The target is prostaglandin E synthase 3: LFRQHARTLWYDRPKYVFMEFCVEDSTDVHVLIEDHRIVFSCKNADGVELYNEIEFYAKVNSKDSQDKRSCRSITCFVRKWKEKVAWPRLTKEDIKPVWLSVDFDNWRDWEGDEEMELAHVEHYAELLKKVSTKKPPPAMDDLDDDSDS

The starting antibody Fv, with each chain numbered sequentially, is: VH: DVQLQESGPSLVKPSQTLSLTCSVTGDKISSNGWSWIRKFPGNRLEYMGYVFNQGVTFYNPSLKSRISITRDTSKNQYYLDLNSVTTEDTATYYCANLRLDYWGQGTLVTVSA VL: DIVLTQSPATLSVTPGNSVSLSCRASQSVIDRLHWYQQKSHESPRLLIKAASERVSGIPSRFSGSGSGTDFTLSINSVETEDFGMYFCQQGFTDLQTFGGGTKLEIK

The predicted pose of the binder on its target:
């Protein structure tokens, strides 16, 4: 049996891993976020069933995680269990599915840039009040991240 | 005010390793991801790969057995090594950030006996 | 690999006229399609990101449209400094790819 997969983009921040399942005009959307994996399924605009399952690189807090839908995609805000640890990959195994890619538009190497994080905290709080349904704001984890050094 | 500058040899013999350096000023390389791109004669652009968090890399599958991208945060530089070159590797090589909005000026590398 | 096909390969235009450049992707890239200008002996310059977002400092005569597989770069009232190569690029997959380019030249 072939399972078709939704193209998936990801990036991380100090407190969250962000994922986007790139399916336009989806129906029958189901997102299950567990502490060690995420399961996604939907039907695309043509009625084709799409299914993705990903074991996470590290433990997440599924209870503090959520998803949002738009006409373009489904975005997941996955709360890291251990904060301020940059994930080198989304997946537990060092085998990257062909349908999974880095979200270049939203990527930032935040590790070790505490001055930048401090400068953006108040600015990103203002941005959160105007959150787009298309993608999570890049500053969301910066708003919850305080400087610890 | 991020600036990238490629450096390295302009002429490499076939079967040798092409080694290039990208020097970054105006930002720390540890705070970004970094790419190599090349442009062949005839204006075809090819994405070669990137170096990401903690030195994690992605390589174009067509180059995967020959390419290595590394970084040295203490020198604020990252590097391209392309092994076993042929004349088909003659191109202008660019360094750029991961989002491809900052590019170096490019360096022409000719592979010729 | 996602193939980006640009057309036309060459576009001759008199300054002051408007043009449209086409980029077609072999599969949907949603809005992760970007436009670059490259003049002789220069590095590529990002003009439009995410299909339609003009980068700061880019003249308003440049605009982008499209989503999915069909994308257009429009230049209203072409100026002499606009001549050169134009490339589309997709950043939807880790293996980013570029179109073959459209040369914009004076008629």
């Amino acid at each position: 049996l072939f399972r078709q997969h939704a193209r998936t983009l990801w990036y991380d921040r100090p407190k969250y891993v962000f994922m986007e399942f790139c399916v336009e005009d989806s129906t029958d959307v189901h997102v299950l976020i567990e502490d060690h994996r995420i399961v996604f399924s939907c039907k695309n605009a043509d009625g084709v069933e799409l299914y993705n399952e990903i074991e996470f690189y590290a433990k997440v807090n599924s209870k503090d995680s959520q998803d949002k839908r738009s006409c373009r995609s489904i975005t997941c805000f996955v709360r890291k269990w251990k904060e301020k640890v940059a994930w080198p990959r989304l997946t537990k195994e060092d085998i990257k599915p062909v349908w999974l890619s880095v979200d270049f538009d939203n990527w930032r190497d935040w590790e070790g840039d505490e001055e930048m994080e401090l400068a953006h905290v108040e600015h990103y709080a203002e941005l959160l009040k105007k959150v787009s349904t298309k993608k999570p704001p890049p500053a969301m984890d910066d708003l919850d991240d305080d400087s610890d050094s | 005010d991020v600036q990238l500058q490629e450096s390295g040899p302009s002429l490499v013999k076939p079967s040798q390793t092409l080694s290039l350096t990208c020097s970054v000023t105006g930002d720390k390389i540890s705070s970004n991801g970094w790419s190599w791109i090349r442009k062949f004669p005839g204006n075809r652009l090819e994405y070669m790969g990137y170096v990401f968090n903690q030195g994690v890399t992605f390589y174009n599958p067509s180059l995967k057995s020959r390419i290595s991208i590394t970084r040295d945060t203490s020198k604020n530089q990252y590097y391209l090594d392309l092994n076993s070159v042929t004349t088909e590797d003659t191109a202008t090589y660019y360094c750029a950030n991961l989002r491809l909005d900052y590019w170096g000026q490019g360096t022409l590398v000719t592979v010729s006996a | 690999d996602i193939v980006l096909t640009q057309s036309p390969a060459t576009l001759s235009v008199t300054p002051g006229n408007s043009v449209s450049l086409s980029c077609r992707a072999s599969q949907s890239v949603i809005d992760r399609l970007h436009w670059y200008q490259q003049k002789s002996h220069e590095s590529p310059r990002l003009l439009i990101k995410a299909a339609s977002e003009r980068v700061s400092g880019i003249p308003s005569r440049f605009s982008g449209s499209g989503s999915g597989t069909d994308f257009t770069l429009s230049i209203n009232s072409v100026e002499t400094e606009d001549f050169g190569m134009y490339f589309c690029q997709q950043g939807f997959t880790d293996l980013q790819t570029f179109g073959g380019g459209t040369k914009l030249e004076i008629k």

All structures and effects described here are model predictions, and none has been checked by experiment.

Heavy-chain F52S+Q54A with light-chain T93S is predicted to make binding much weaker than in the starting design, which remains the parent. In the parent, heavy-chain Phe52 rests against a hydrophobic patch formed by the target's Trp10, Val102 and Trp107. Heavy-chain Gln54 only grazes the target, and light-chain Thr93 leans on target Arg7. The variant cannot be placed reliably, so its contacts are unknown. Trading a large ring for a small polar serine plausibly leaves the patch uncovered, but the swaps cannot be judged separately.

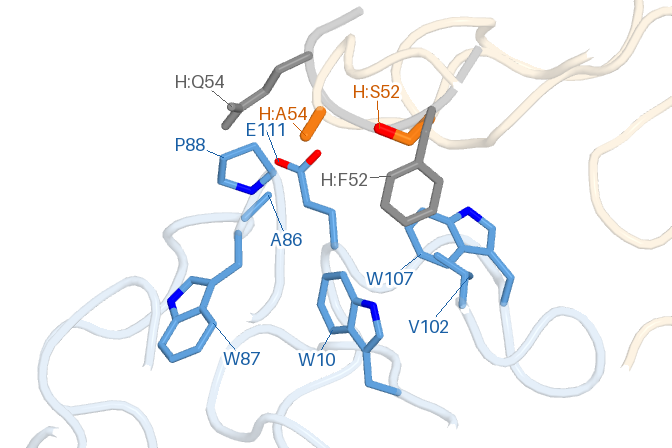
Heavy-chain F52S+Q54A near target Trp10, Pro88, Val102 and Trp107, with old side chains in gray, new ones in orange and target residues in blue. Here and below, any dashes link polar atoms that lie close in one sampled model; the text goes by what most predictions agree on, which may be fewer bonds.

Under the light-chain D94W variant, interaction with the target is expected to be strongly disfavored, and the swap is dropped. Asp94, in CDR-L3, forms a salt bridge with target Lys96, lies against target Ser101 with a backbone hydrogen bond, and also bonds to the backbone of target Val102. Tryptophan removes the charge and adds bulk to this closely fitted polar site, which may be why no dependable bound structure emerges.

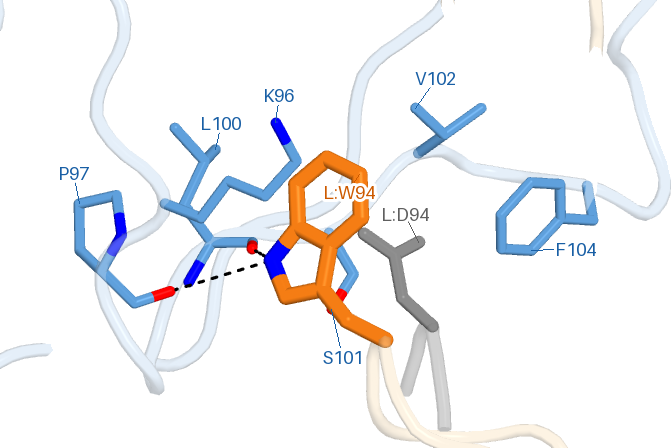
Light-chain D94W beside target Lys96, Ser101 and Val102.

In silico, the heavy-chain F52R variant's affinity improves over the parent's. Arginine at this CDR-H2 position keeps the packing against target Val102 and Trp107, gives up Trp10, and adds a hydrogen bond to the backbone of target Pro88. Its long aliphatic stem can apparently do much of the ring's work, while its tip reaches a polar partner that phenylalanine cannot use. This variant becomes the parent.

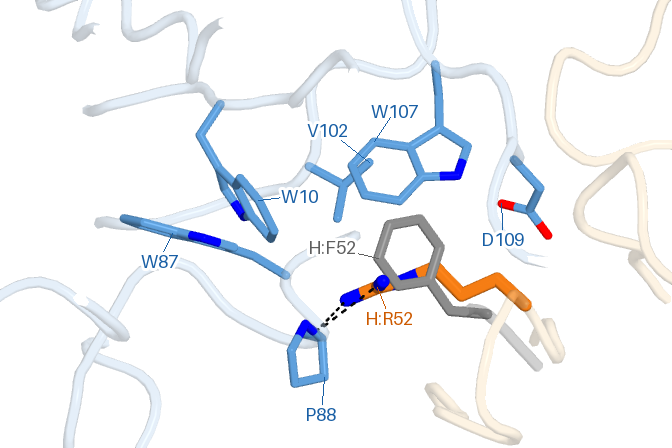
Heavy-chain F52R among target Trp10, Pro88, Val102 and Trp107.

Carrying heavy-chain S30D and light-chain R32F+T93R, the binder is severely impaired in predicted binding, so the parent stands. Light-chain Arg32, in CDR-L1, normally forms salt bridges with an acidic cluster on the target, made of Glu20, Asp103 and Asp105. Phenylalanine cannot replace these. The other swaps risk repulsion, since heavy-chain position 30 lies near target Asp109 and light-chain position 93 against target Arg7. With no trustworthy pose for the variant, any of these could contribute.

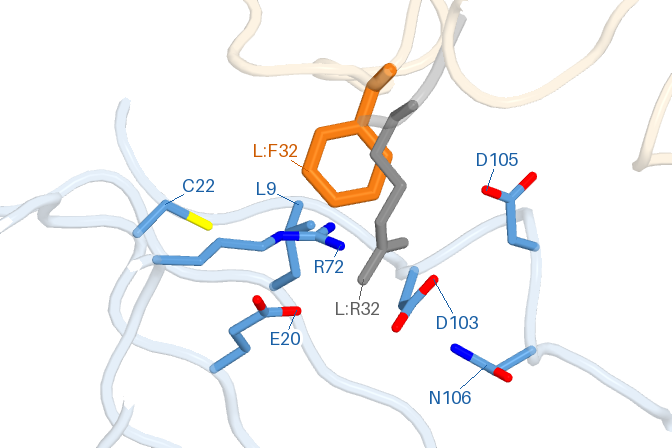
Light-chain R32F facing target Glu20, Asp103 and Asp105.

The binder bearing light-chain G91N outperforms the parent in the model. Glycine at this CDR-L3 position hardly reaches target Phe104, whereas asparagine packs against the ring and hydrogen-bonds to target Asp105. A modest polar side chain seems to fill unused space while giving the carboxylate a donor. The swap is carried forward.

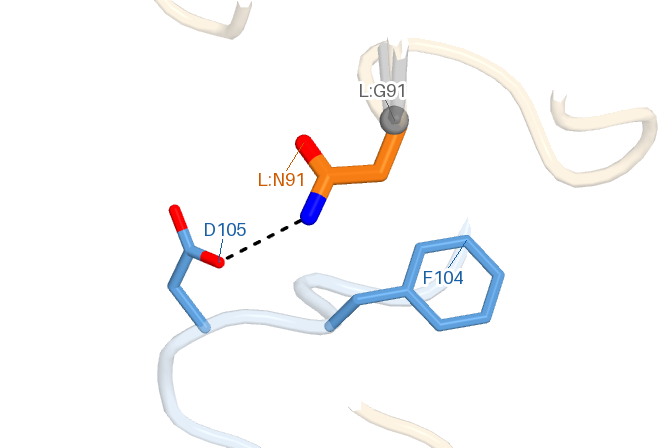
Light-chain G91N beside target Phe104 and Asp105, with the old binder laid onto the new pose.

The computed effect of heavy-chain L98G with light-chain D94P+Q96L is strongly unfavorable, and none of the swaps is kept. In the parent, heavy-chain Leu98 in CDR-H3 sits against target Phe104 and Trp107, and light-chain Gln96 also meets Phe104. The variant's binding mode is unresolved. Glycine would remove the leucine's packing, and proline would forfeit light-chain Asp94's salt bridge while constraining the loop, but the loss cannot be assigned to one swap.

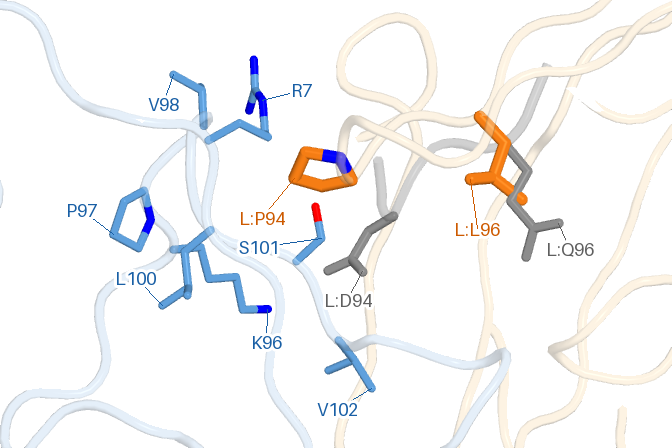
Light-chain D94P+Q96L near target Lys96, Ser101 and Val102.

Heavy-chain N32Q makes predicted binding essentially no different, and the parent stays. Although this CDR-H1 asparagine packs against target Trp107 in the starting design, in the current parent it only brushes target Asp109. The longer glutamine does the same and finds no new partner.

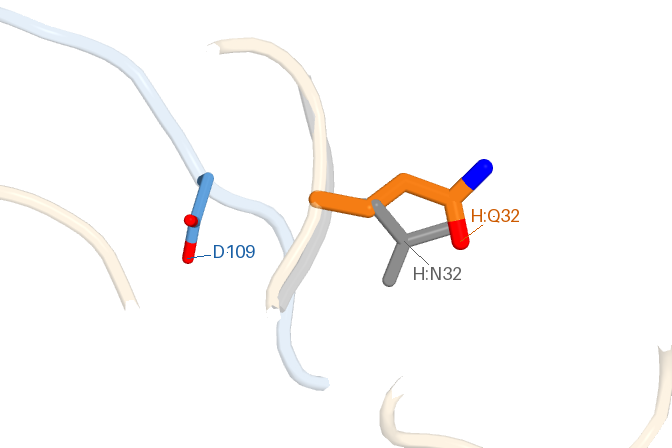
Heavy-chain N32Q next to target Asp109.

Under the light-chain R32L variant, interaction with the target is predicted to be disfavored. The salt bridges to target Glu20, Asp103 and Asp105 disappear, leaving leucine in only glancing contact with target Leu9, Arg72 and Asp105. Because this swap comes alone, it supports the view that the acidic cluster needs a positive partner and gains little from a hydrophobic one. Arginine is retained.

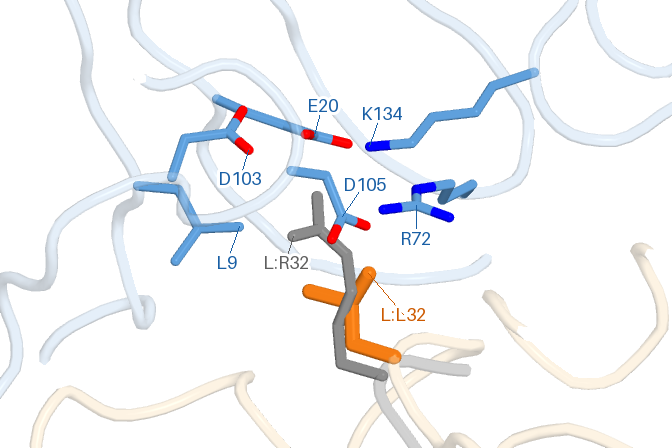
Light-chain R32L with target Leu9, Glu20, Arg72, Asp103 and Asp105.

In silico, the light-chain N91D variant's affinity declines relative to the parent's. Aspartate has nearly the shape of asparagine and still rests on target Phe104, but the hydrogen bond to target Asp105 gives way to a close approach of negative charges. Elsewhere, light-chain Arg32 gains packing against target Asp105 while heavy-chain Arg99 loses it, and light-chain Ile30 loses its packing against target Glu24. The comparison suggests that filling the space is not enough and that the neutral donor matters. Asparagine stays.

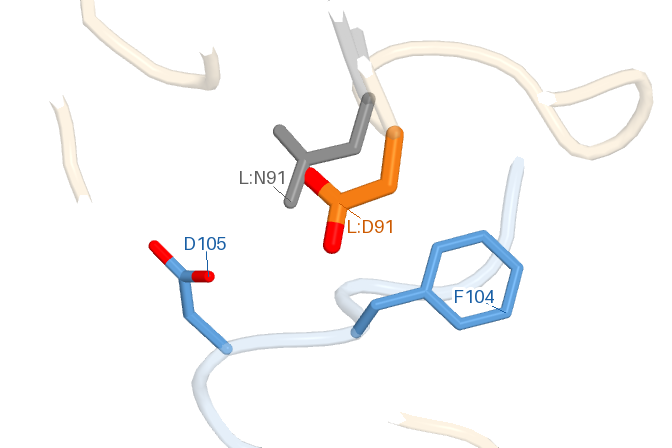
Light-chain N91D beside target Phe104 and Asp105.

Carrying heavy-chain Q54T+V56A and light-chain E53T, the binder is improved in predicted binding and becomes the parent. In CDR-H2, Thr54 replaces glutamine's hydrogen bond to the backbone of target Ala86 with packing on that residue, and both Thr54 and Ala56 maintain contact with target Pro88. Nearby, heavy-chain Ser31 gains packing and a backbone-to-backbone hydrogen bond with target Trp110, while heavy-chain Arg52 shifts its packing from target Trp107 to Trp10.

Light-chain position 53, in CDR-L2, has no lasting target contact before or after. The smaller CDR-H2 side chains may let the heavy chain settle more snugly, although no swap is isolated and the removal of a negative charge could also matter.

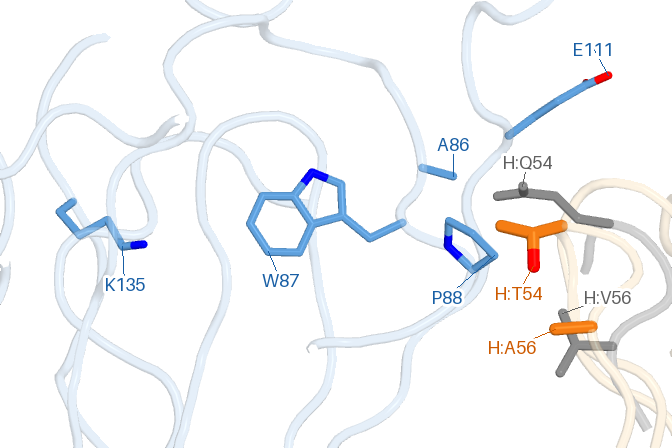
Heavy-chain Q54T+V56A along target Ala86, Trp87 and Pro88.

The binder bearing heavy-chain I29V performs like the parent in the model, and the swap is not adopted. Neither side chain at this CDR-H1 position holds a contact with the target. Heavy-chain Ser31 loses its packing against target Trp110, apparently at little cost.

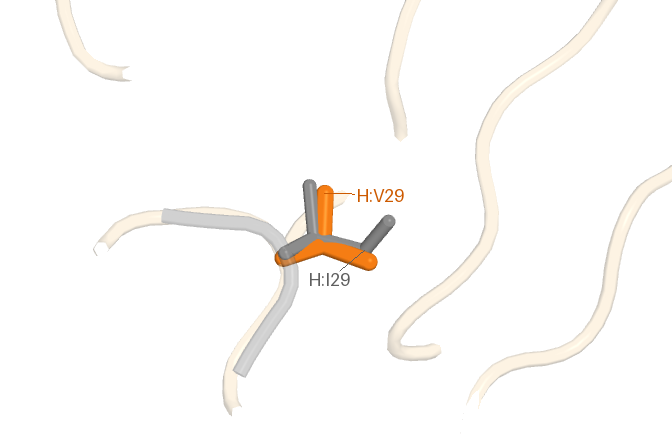
Heavy-chain I29V, with no target residue close enough to be drawn.

The computed effect of heavy-chain F58Y on binding is roughly null, leaving the parent in place. Phe58, in CDR-H2, just skims target Lys96, and tyrosine makes no persistent contact. The salt bridge between heavy-chain Arg52 and target Asp12 is also lost, and the contacts do not explain why this is tolerated.

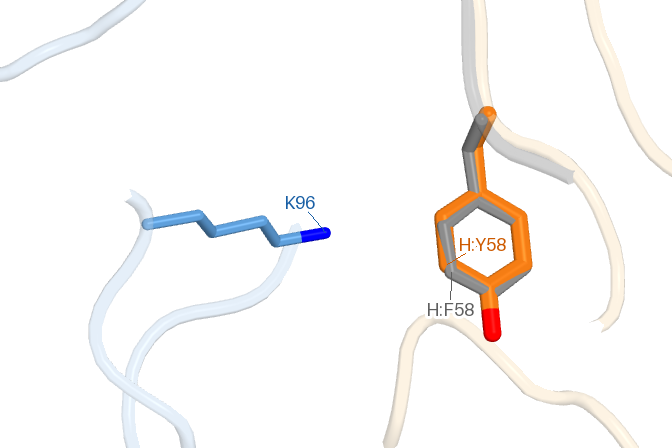
Heavy-chain F58Y near target Lys96.

Heavy-chain N53Y+F58R with light-chain D94T is predicted to make binding much weaker, and the variant is set aside. In the parent, heavy-chain Asn53 lies against target Trp107 and hydrogen-bonds to the backbone of target Trp110, a fit that tyrosine might crowd. The other swaps remove the acidic partner of target Lys96 and put a positive charge near it. These remain possibilities, as the variant has no reliable pose, though the result agrees with the other variants that replace light-chain Asp94.

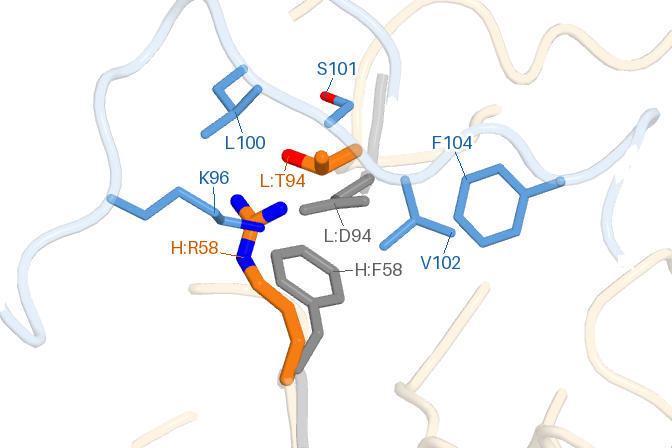
Light-chain D94T and heavy-chain F58R near target Lys96, Ser101 and Val102, with the variant laid onto the earlier design's pose.

Under the heavy-chain R99T variant, interaction with the target is expected to be disfavored, so arginine is kept. Arg99, in CDR-H3, hydrogen-bonds to the backbone of target Trp107, while threonine makes only marginal contact with target Phe104 and Trp107 and is probably too short to form that bond. Heavy-chain Ser31 also loses its packing on target Trp110, but I29V tolerates the same loss, making the hydrogen bond the likelier cause.

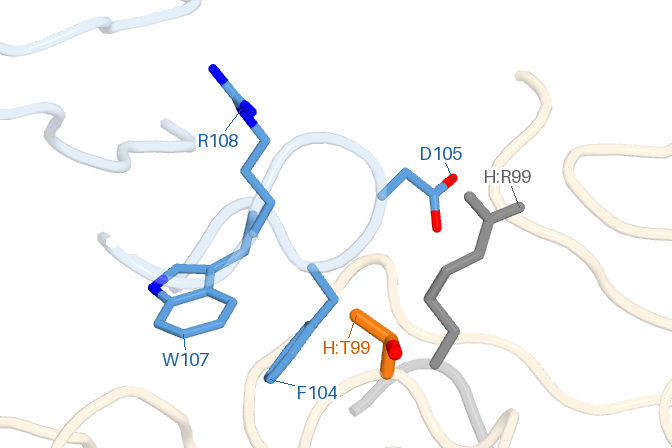
Heavy-chain R99T near target Phe104, Asp105, Trp107 and Arg108.

The best design overall combines heavy-chain F52R+Q54T+V56A with light-chain E53T+G91N. It has a confidently modelled interface and is predicted to bind far better than the starting design: VH: DVQLQESGPSLVKPSQTLSLTCSVTGDKISSNGWSWIRKFPGNRLEYMGYVRNTGATFYNPSLKSRISITRDTSKNQYYLDLNSVTTEDTATYYCANLRLDYWGQGTLVTVSA VL: DIVLTQSPATLSVTPGNSVSLSCRASQSVIDRLHWYQQKSHESPRLLIKAASTRVSGIPSRFSGSGSGTDFTLSINSVETEDFGMYFCQQNFTDLQTFGGGTKLEIK

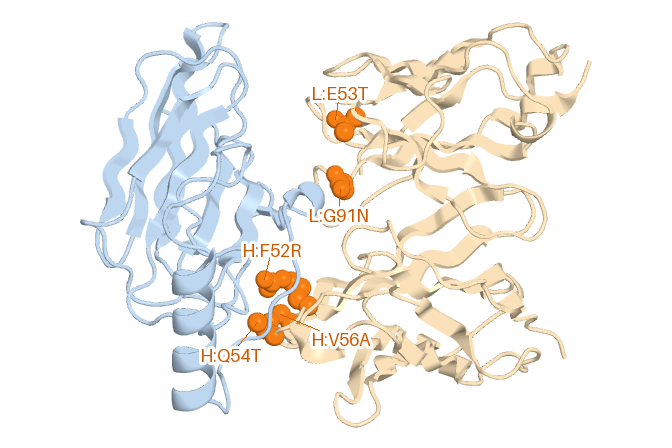
The final complex, with the target in pale blue, the binder in pale orange and side chains that differ from the start as orange spheres.

The predictions favor a binder that covers the target's Phe104 and Trp107 and matches the charges around them. Heavy-chain Tyr50, Asn53 and Leu98 and light-chain Asn91 and Gln96 supply that cover, while light-chain Phe92 rests on target Arg7, Leu9 and Cys22. On the light chain, single swaps support a compact acid at 94 for target Lys96 and the nearby backbone, a positive side chain at 32 for the acidic cluster, and a neutral hydrogen-bond donor at 91 for target Asp105. On the heavy chain, they support arginines at 52 and 99, long enough to reach the target's backbone. Small residues at heavy-chain 54 and 56 appear to suit target Pro88, though that evidence comes from a combined variant.

The predictions argue against bulk or loss of charge at light-chain 94, a hydrophobic residue at light-chain 32, an acid at light-chain 91 and a short side chain at heavy-chain 99. Conservative swaps at heavy-chain 29, 32 and 58 bring no predicted gain.